Designing a minibinder against an Actinomadura head-tail adaptor protein

The target is a head-tail adaptor protein from Actinomadura, possibly one domain of it: MGNPVGAVMGLLAATLGPDSLTVIQPGPTDAHGDPAGPDARALVAGCQVQPAGSTENNDSGDTVTTRMRVYAPAYAPVTATSRIEWNTLPWDVEGEPQVWPGPTGAPHHMEFVIVRTTG

The starting minibinder, which serves as the first baseline, is: SKAKERVIKKIEKLLRKYFPGISEEIIEEIIENLKNFLKMGKFDLENLSDDQVIELALSLVRQIKALFEQQGINAAEKFVSIFEELKEFLKKLR

Predicted complex (target, then binder):
């Protein structure tokens, strides 16, 4: 017979990967454009982050844009305007996050690209 | 919304029930994180399907677990109990 406690322990451990991200929504600004409150921050566990390529911008020859593809739980609170902290670095979301269905048609995971420019 | 506030209150109760010696600093950090998670999310707690109830409960518990692990606290069996109670609570909100 199956152990119900063991089955739930398995579900809790069955993540997309070992990575955690912090999703950041910037706090409000005052009439002068200065910060008027703290950023809202939420940890999202159970993600997988993979390289998605780099491009070099040749206008000045000095900038590199690094892209990472993120697989996250289907209900991760990520939007096109979110900022992401991962690997102790700040990243921007590129494009719209996509929610993908699983075999049953129910939401299974979210996929999006994060980008960081250095130069 | 009122439903998100009720979920947060329930989670706080569960944390105090299963971790009775938990410091207020740890509770406050977990609750603030989960408030932000629920506020940022675009879901309707009163219209969740059965699958969505399970996935949301797993997501919430996995975040609690990750925040405890950042504090060096490991308590796998208590998270199973919290998951079950939270799952049943989310069903009642529908």
């Amino acid at each position: 017979m199956g152990n119900p406690v063991g089955a739930v322990m398995g579900l809790l451990a069955a993540t997309l990967g070992p990575d955690s991200l912090t999703v950041i929504q910037p706090g409000p600004t005052d009439a002068h454009g200065d910060p008027a409150g703290p950023d809202a921050r939420a940890l999202v566990a159970g993600c997988q982050v993979q390289p998605a390529g780099s491009t070099e911008n040749n206008d000045s020859g000095d900038t590199v844009t690094t892209r990472m593809r993120v697989y996250a739980p289907a209900y991760a609170p990520v939007t096109a305007t979110s900022r992401i902290e991962w690997n102790t670095l700040p990243w921007d979301v590129e494009g719209e996050p996509q929610v993908w269905p699983g075999p049953t048609g129910a939401p299974h995971h979210m996929e999006f690209v994060i980008v960081r420019t250095t130069g | 919304s009122k439903a998100k506030e009720r979920v947060i209150k329930k989670i706080e109760k569960l944390l105090r029930k299963y971790f009775p010696g938990i410091s207020e600093e740890i509770i406050e950090e977990i609750i603030e994180n989960l408030k932000n998670f629920l506020k940022m999310g675009k879901f309707d707690l009163e219209n969740l399907s059965d699958d969505q109830v399970i996935e949301l409960a797993l997501s919430l518990v996995r975040q609690i677990k990750a925040l405890f692990e950042q504090q060096g606290i490991n308590a796998a069996e208590k998270f199973v109990s919290i998951f079950e109670e939270l799952k049943e609570f989310l069903k009642k909100l529908r």

Every structure and outcome here is a computer prediction, and none has been measured in the laboratory.

Round 1 combines Asn33→Gly, Arg62→Lys, Gln70→Asn and Glu84→Asp. Computed for this set: weaker binding to the target. Asn33, in the binder's second helix, lies against target Ala42 and Leu43 and hydrogen-bonds to the Leu43 backbone, whereas glycine only grazes Ala42. In the third helix, Lys62 keeps arginine's backbone bonds to target Leu11 and Ala14 but not to Leu12. Either loss could contribute, and the baseline stands.

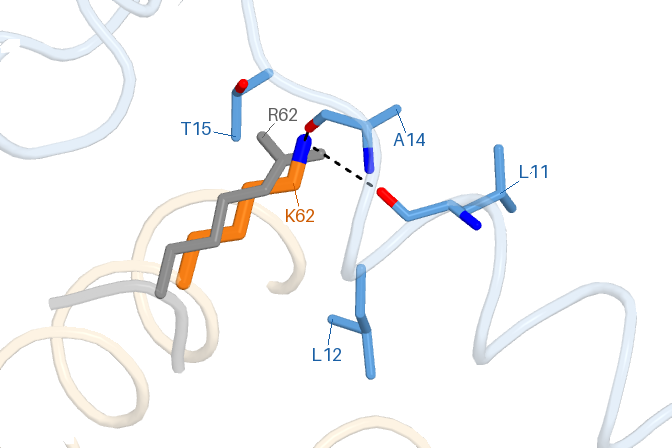
Arg62→Lys beside target Leu11, Leu12, Ala14 and Thr15, with the old side chain gray, the new one orange and target residues blue. The close-ups each come from a single predicted structure, whose polar contacts are dashed; the text goes by what most predictions agree on, which may be fewer bonds.

Round 2 tries Gln52→Asn, Gln63→Leu, Val80→Trp and Phe83→Ala. What they produce is much weaker predicted binding. Val80 and Phe83, in the binder's fourth helix, cover a nonpolar patch formed by target Val5, Val8 and Met9. Tryptophan misses Val8 and alanine hardly reaches it, which probably outweighs a new hydrogen bond from binder Asn52 to target Tyr75.

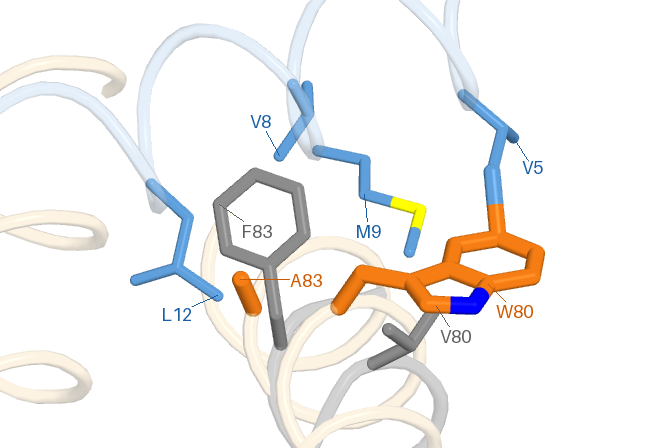
Val80→Trp and Phe83→Ala with target Val5, Val8, Met9 and Leu12.

Round 3 makes Met40→Lys and Glu55→Asp. The predicted hold on the target is looser. Binder Met40 spreads across target Gln25, Ala40, Arg41, Ala42 and Pro77, while lysine retains only Gln25. A charged tip seems ill suited to this largely nonpolar contact. Binder Asp55 still meets target Tyr75, as the glutamate does.

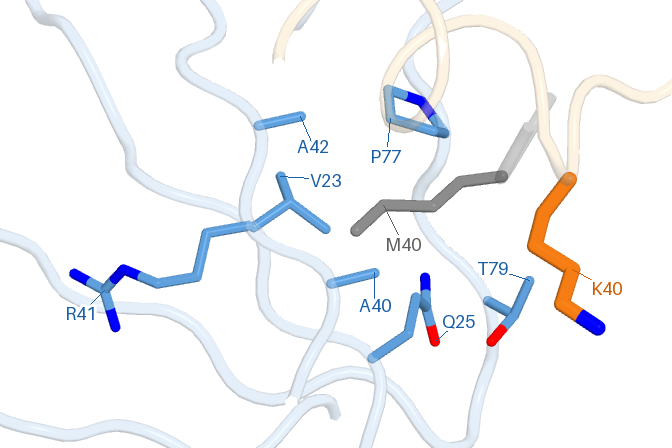
Met40→Lys with target Gln25, Ala40, Arg41, Ala42 and Pro77.

In round 4, the variant carrying Arg62→Tyr and Phe79→Pro is predicted to have reduced affinity. Tyrosine rests against target Thr15 and Ala45 but gives up arginine's backbone hydrogen bonds. Binder position 79 only brushes target Leu12 either way, yet proline lacks a backbone NH and may disturb the fourth helix. The two effects cannot be separated.

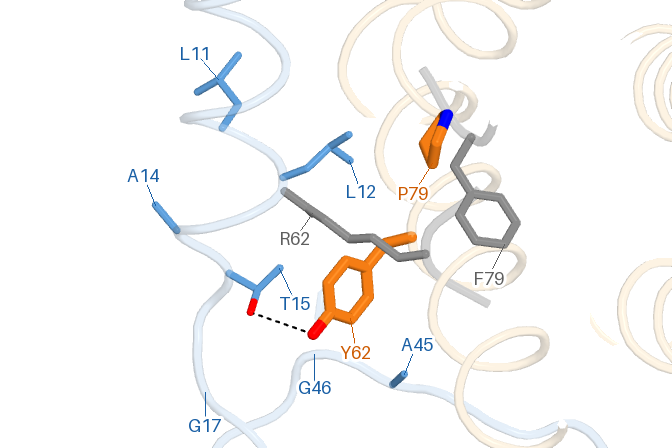
Arg62→Tyr and Phe79→Pro with target Leu11, Leu12, Ala14, Thr15 and Ala45.

Round 5, with Arg62→Ile and Gln70→Leu, comes out as a roughly neutral change in the prediction. Isoleucine exchanges the backbone hydrogen bonds for nonpolar contact with target Leu12 and Leu16, and binder Leu70 has no lasting contact. Arginine's bonds therefore appear replaceable, so their loss alone need not explain the earlier setbacks. The baseline is kept.

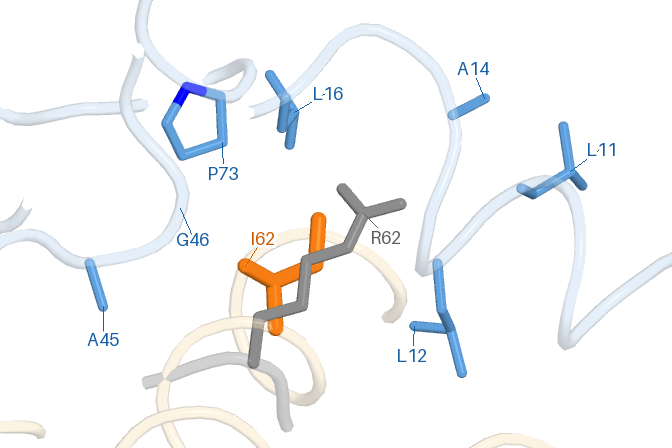
Arg62→Ile with target Leu11, Leu12, Ala14 and Leu16.

Round 6 pairs Met40→Lys with Gln70→Thr, and the computed binding is weaker. Lysine again touches only target Gln25, leaving the Ala40 to Ala42 stretch and Pro77. Binder Gln70 has little contact to lose. The same pattern with a different partner substitution points to methionine as the residue that matters, although it is never changed alone.

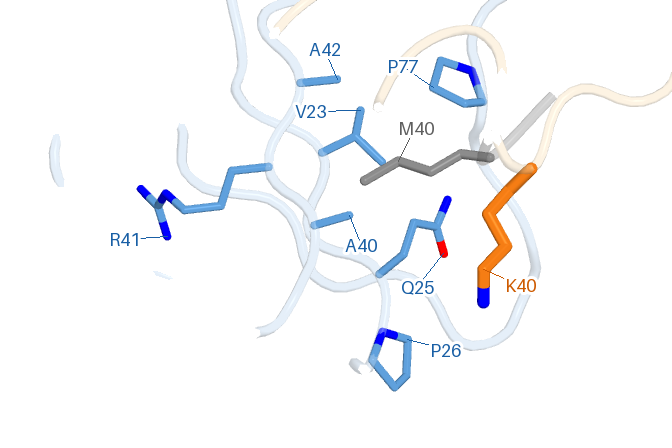
Met40→Lys with target Val23, Gln25, Ala40, Ala42 and Pro77.

Round 7 introduces Ser59→Phe and Ala76→Glu, which produce tighter predicted binding. Ser59, in the binder's third helix, makes no consistent contact, but phenylalanine reaches the target loop at Pro73, Tyr75 and Ala76. Binder Glu76 also settles against target Met9. Covering the unused loop surface is the likelier source of the gain, and both substitutions enter the baseline.

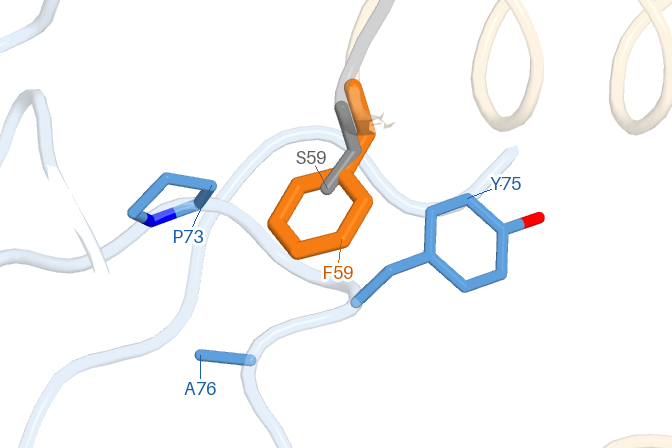
Ser59→Phe with target Pro73, Tyr75 and Ala76.

The changes in round 8 are Asn47→Lys, Phe59→Asn, Phe79→Leu and Val80→Glu. Their modelled effect is a looser hold. Asparagine keeps target Pro73 but falls short of Tyr75 and Ala76. Glutamate brings a charge to the nonpolar helical patch and loses target Val5 and Met9, retaining Val8. Binder positions 47 and 79 contribute little contact before or after.

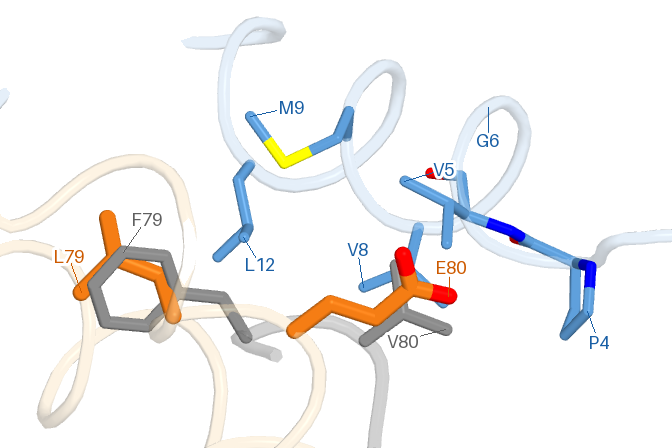
Val80→Glu and Phe79→Leu with target Val5, Val8, Met9 and Leu12.

Round 9 tests Asp51→Glu and Gln63→Asn, a variant predicted to be about affinity-neutral. The shorter amide at binder position 63 still hydrogen-bonds to the backbone of target Ala45, while Glu51 slips mostly away from target Thr104. Preserving the backbone bond may be why little changes. Neither substitution is carried forward from this round.

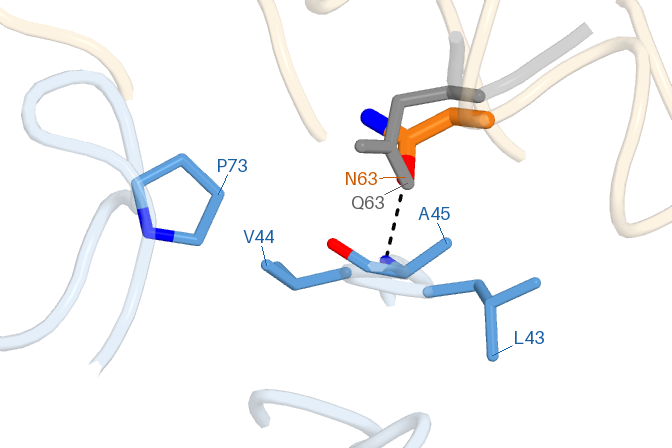
Gln63→Asn with target Leu43, Val44, Ala45 and Pro73.

Round 10 brings Gln52→His and Gln63→Arg: in summary, a large predicted setback. Arginine leaves target Ala45 and moves onto Ala42 and Leu43, bonding to the Leu43 backbone, and binder Asn33 loses its contacts with those same residues. The long side chain apparently displaces an existing anchor. Binder His52 gains a hydrogen bond to target Tyr75 and contact with Ala106 and Pro107, without rescuing the pair.

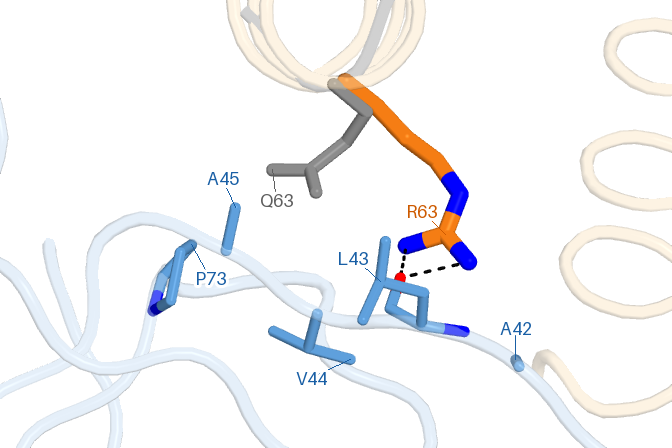
Gln63→Arg with target Ala42, Leu43, Val44 and Ala45.

Round 11 combines Met40→Trp, Gln52→Val, Val61→Phe and Phe79→Val. The computed result is much weaker binding. Tryptophan keeps target Pro77 and picks up Gln25, but loses Val23 and Ala40, suggesting that a rigid ring cannot follow the surface as methionine does. Binder Phe61 and Val79 both touch target Leu12, and Val52 only skims Tyr75. The contacts explain the size of the drop only in part.

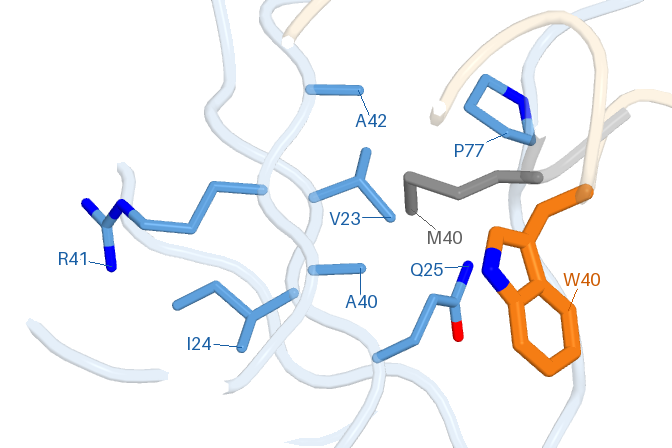
Met40→Trp with target Val23, Gln25, Ala40 and Pro77.

Round 12 tries Glu55→Arg and Glu84→Thr, which yield weaker predicted binding. Binder Glu55 lies loosely near target Tyr75, Ala106 and Pro107, and arginine turns to His108 instead. Thr84 loses a faint contact with target Val8. Both substitutions remove negative charge, but such small contact changes offer no clear explanation.

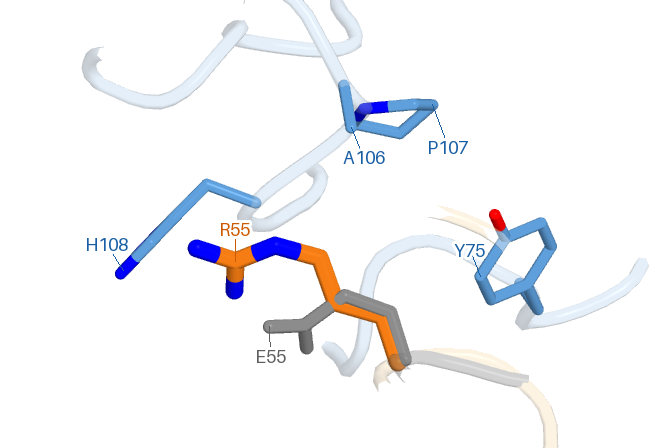
Glu55→Arg with target Tyr75, Ala106, Pro107 and His108.

Round 13 makes Asn33→Tyr and Asn36→Met. The predicted hold is far looser. Tyr33 preserves the contacts with target Ala42 and Leu43, including the hydrogen bond, but Met36 loses the bond to the Arg41 backbone and the contact with Ala42. An asparagine amide can pair with the exposed backbone of a strand, which methionine cannot do. Tyrosine's bulk may add to the cost.

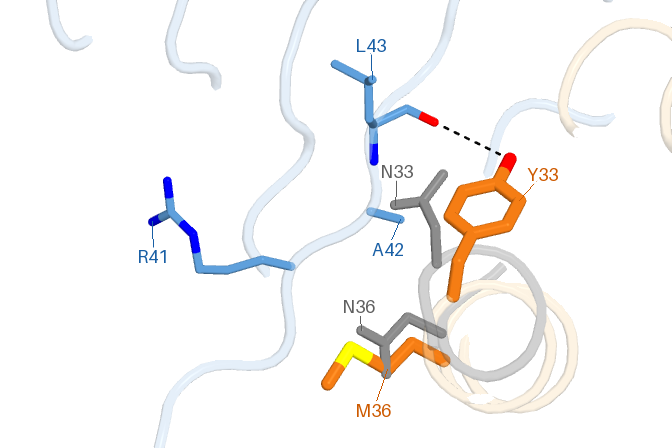
Asn33→Tyr and Asn36→Met with target Arg41, Ala42 and Leu43.

In round 14, the variant with Asn33→Arg, Leu58→Ile, Phe59→Trp and Lys65→Ala is predicted to lose a great deal of affinity. The binder cannot be placed reliably on the target, so its new contacts are unknown. In the baseline, Asn33 holds target Leu43, Leu58 lies against target Leu11 and Leu12, and Phe59 covers the Tyr75 loop. Disturbing any of these could be responsible.

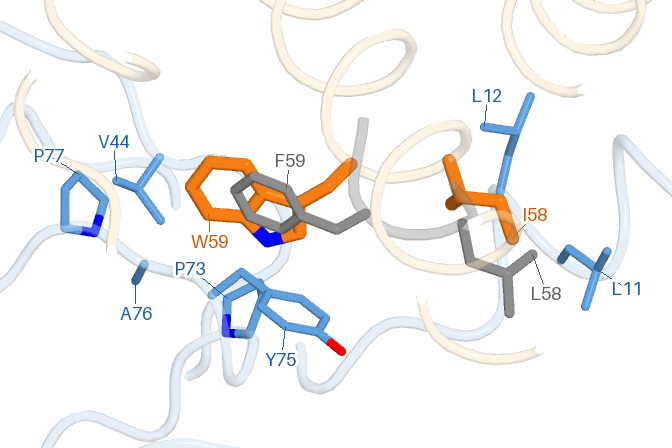
Phe59→Trp and Leu58→Ile with target Leu11, Leu12, Pro73, Tyr75 and Ala76.

Round 15, with Val61→Leu, Glu77→Asn, Phe79→His and Val80→Ala, amounts to a predicted setback. Binder Ala80 still meets target Val5 and Val8 but no longer reaches Met9, and Asn77 also lets go of Met9. Binder Leu61 and His79 both contact target Leu12. Thinner coverage of the target's nonpolar helix is a plausible cause.

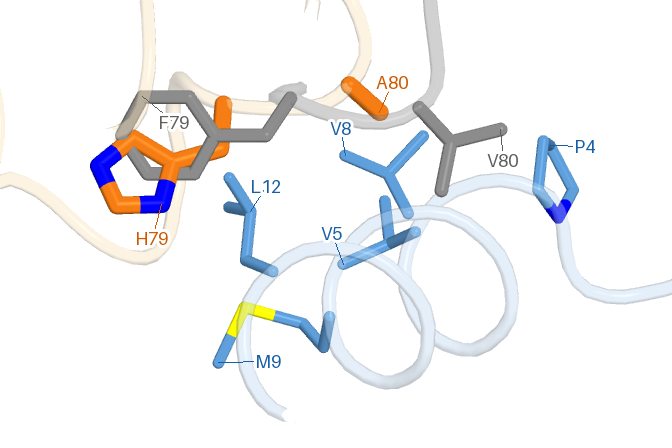
Val80→Ala and Phe79→His with target Val5, Val8, Met9 and Leu12.

Round 16 pairs Asn33→Arg with Glu55→Arg. Computed binding is much weaker, and again no trustworthy arrangement of the complex emerges. Asn33→Arg is common to both such cases, whereas Glu55→Arg still allows a defined complex in round 12. This suggests, without proving, that a long cationic side chain fits poorly beside target Arg41, Ala42 and Leu43.

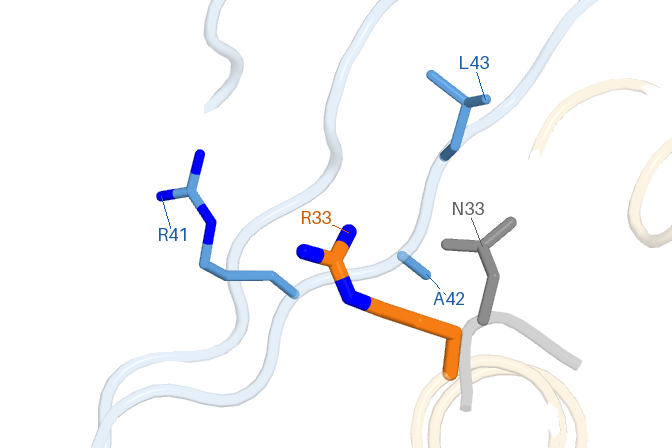
Asn33→Arg with target Arg41, Ala42 and Leu43.

Round 17 introduces Phe37→Asn, Gln63→Asn, Phe79→Leu and Lys91→Ile. What they produce is tighter predicted binding. Phe37, in the binder's second helix, covers target Ala42, Leu43, Val44 and Pro77. Asparagine keeps Pro77 and trades the rest for a hydrogen bond to the Leu43 backbone. Binder Asn63 retains the bond to target Ala45, while Leu79 and Ile91 make little or no contact. The added backbone bond is the most visible explanation, though it is not isolated. All four substitutions join the baseline.

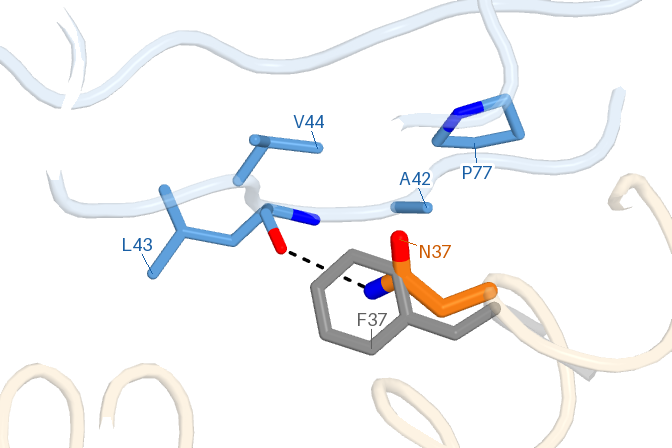
Phe37→Asn with target Ala42, Leu43, Val44 and Pro77.

The changes in round 18 are Phe59→Gln and Ala66→Val, and the modelled hold is tighter. Glutamine stays against target Pro73 and Tyr75 and adds a hydrogen bond to the Tyr75 backbone. It is longer than the asparagine of round 8, so reach may matter more here than aromatic character. Binder Ala66 scarcely meets target Ala45, but valine contacts both Leu43 and Ala45. Either could account for the gain, and both enter the baseline.

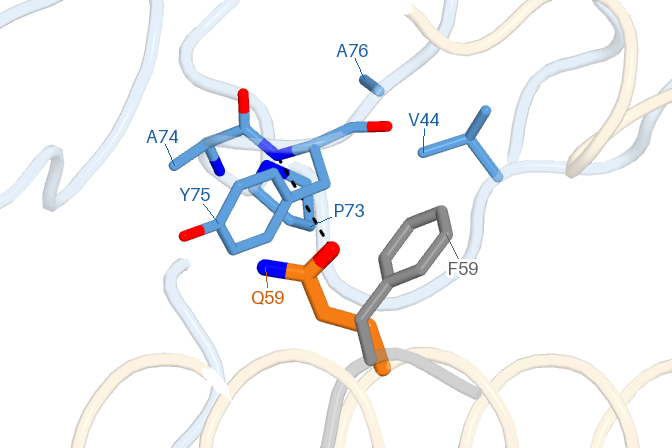
Phe59→Gln with target Val44, Pro73, Tyr75 and Ala76.

Round 19 tests Asn37→Tyr, Val61→Gly, Arg62→Met and Glu76→Lys, a variant predicted to be about affinity-neutral. Tyr37 keeps only target Pro77, Gly61 leaves target Leu12, and Met62 touches target Thr15 without arginine's hydrogen bonds. Lys76 loses a marginal contact with target Met9. Binder Gln59 gains a bond to the target Ala45 backbone, but the contacts do not fully explain why these losses are tolerated, and they caution against crediting Asn37 alone in round 17. The baseline stands.

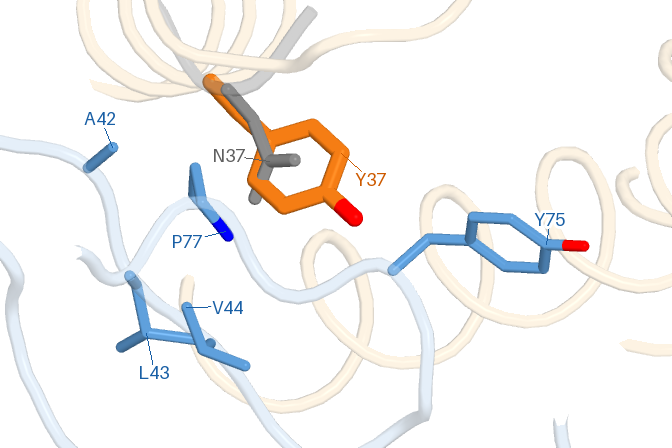
Asn37→Tyr with target Ala42, Leu43, Val44 and Pro77.

The best design is the round 18 baseline, which has a confidently modelled interface and is predicted to bind far better than the start. It carries Phe37→Asn, Ser59→Gln, Gln63→Asn, Ala66→Val, Ala76→Glu, Phe79→Leu and Lys91→Ile: SKAKERVIKKIEKLLRKYFPGISEEIIEEIIENLKNNLKMGKFDLENLSDDQVIELALQLVRNIKVLFEQQGINAEEKLVSIFEELKEFLIKLR

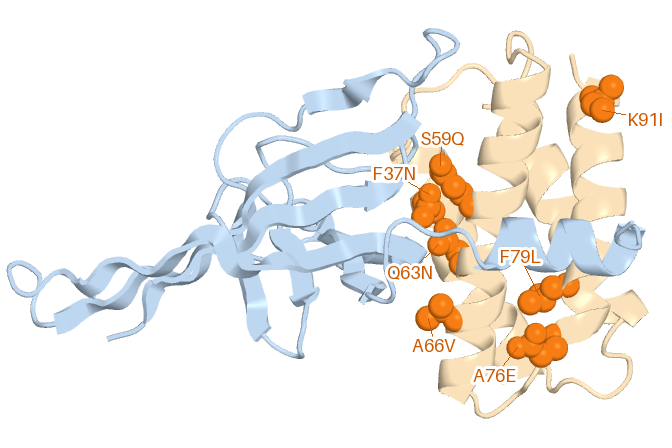
The final complex, with the target pale blue, the binder pale orange and side chains that differ from the start shown as orange spheres.

Along the target strand from Arg41 to Ala45, the predictions favor compact amides that hydrogen-bond to the backbone. Binder Asn33 and Asn36 have the strongest support, joined by Asn37 and Asn63, although position 37 can accept an aromatic residue and position 63 glutamine. Flexible, nonpolar Met40 covers target Ala40, Ala42 and Pro77, and Val66 adds contact with target Leu43 and Ala45.

At the target's Tyr75 loop, they favor a residue at binder position 59 that reaches both Pro73 and Tyr75, such as phenylalanine or glutamine, with Gln52 and Glu55 retained nearby. On the target's helical patch from Val5 to Leu12, they favor nonpolar coverage by binder Leu58, Val80 and Phe83. Binder Arg62 bonds to the neighboring target backbone, but isoleucine and methionine appear to be tolerated there.

The choices to avoid, all judged from combined substitutions, are glycine or bulky residues at binder position 33, methionine at 36, lysine or tryptophan at 40, arginine at 55, arginine or leucine at 63, and a smaller, much larger or charged replacement for Val80.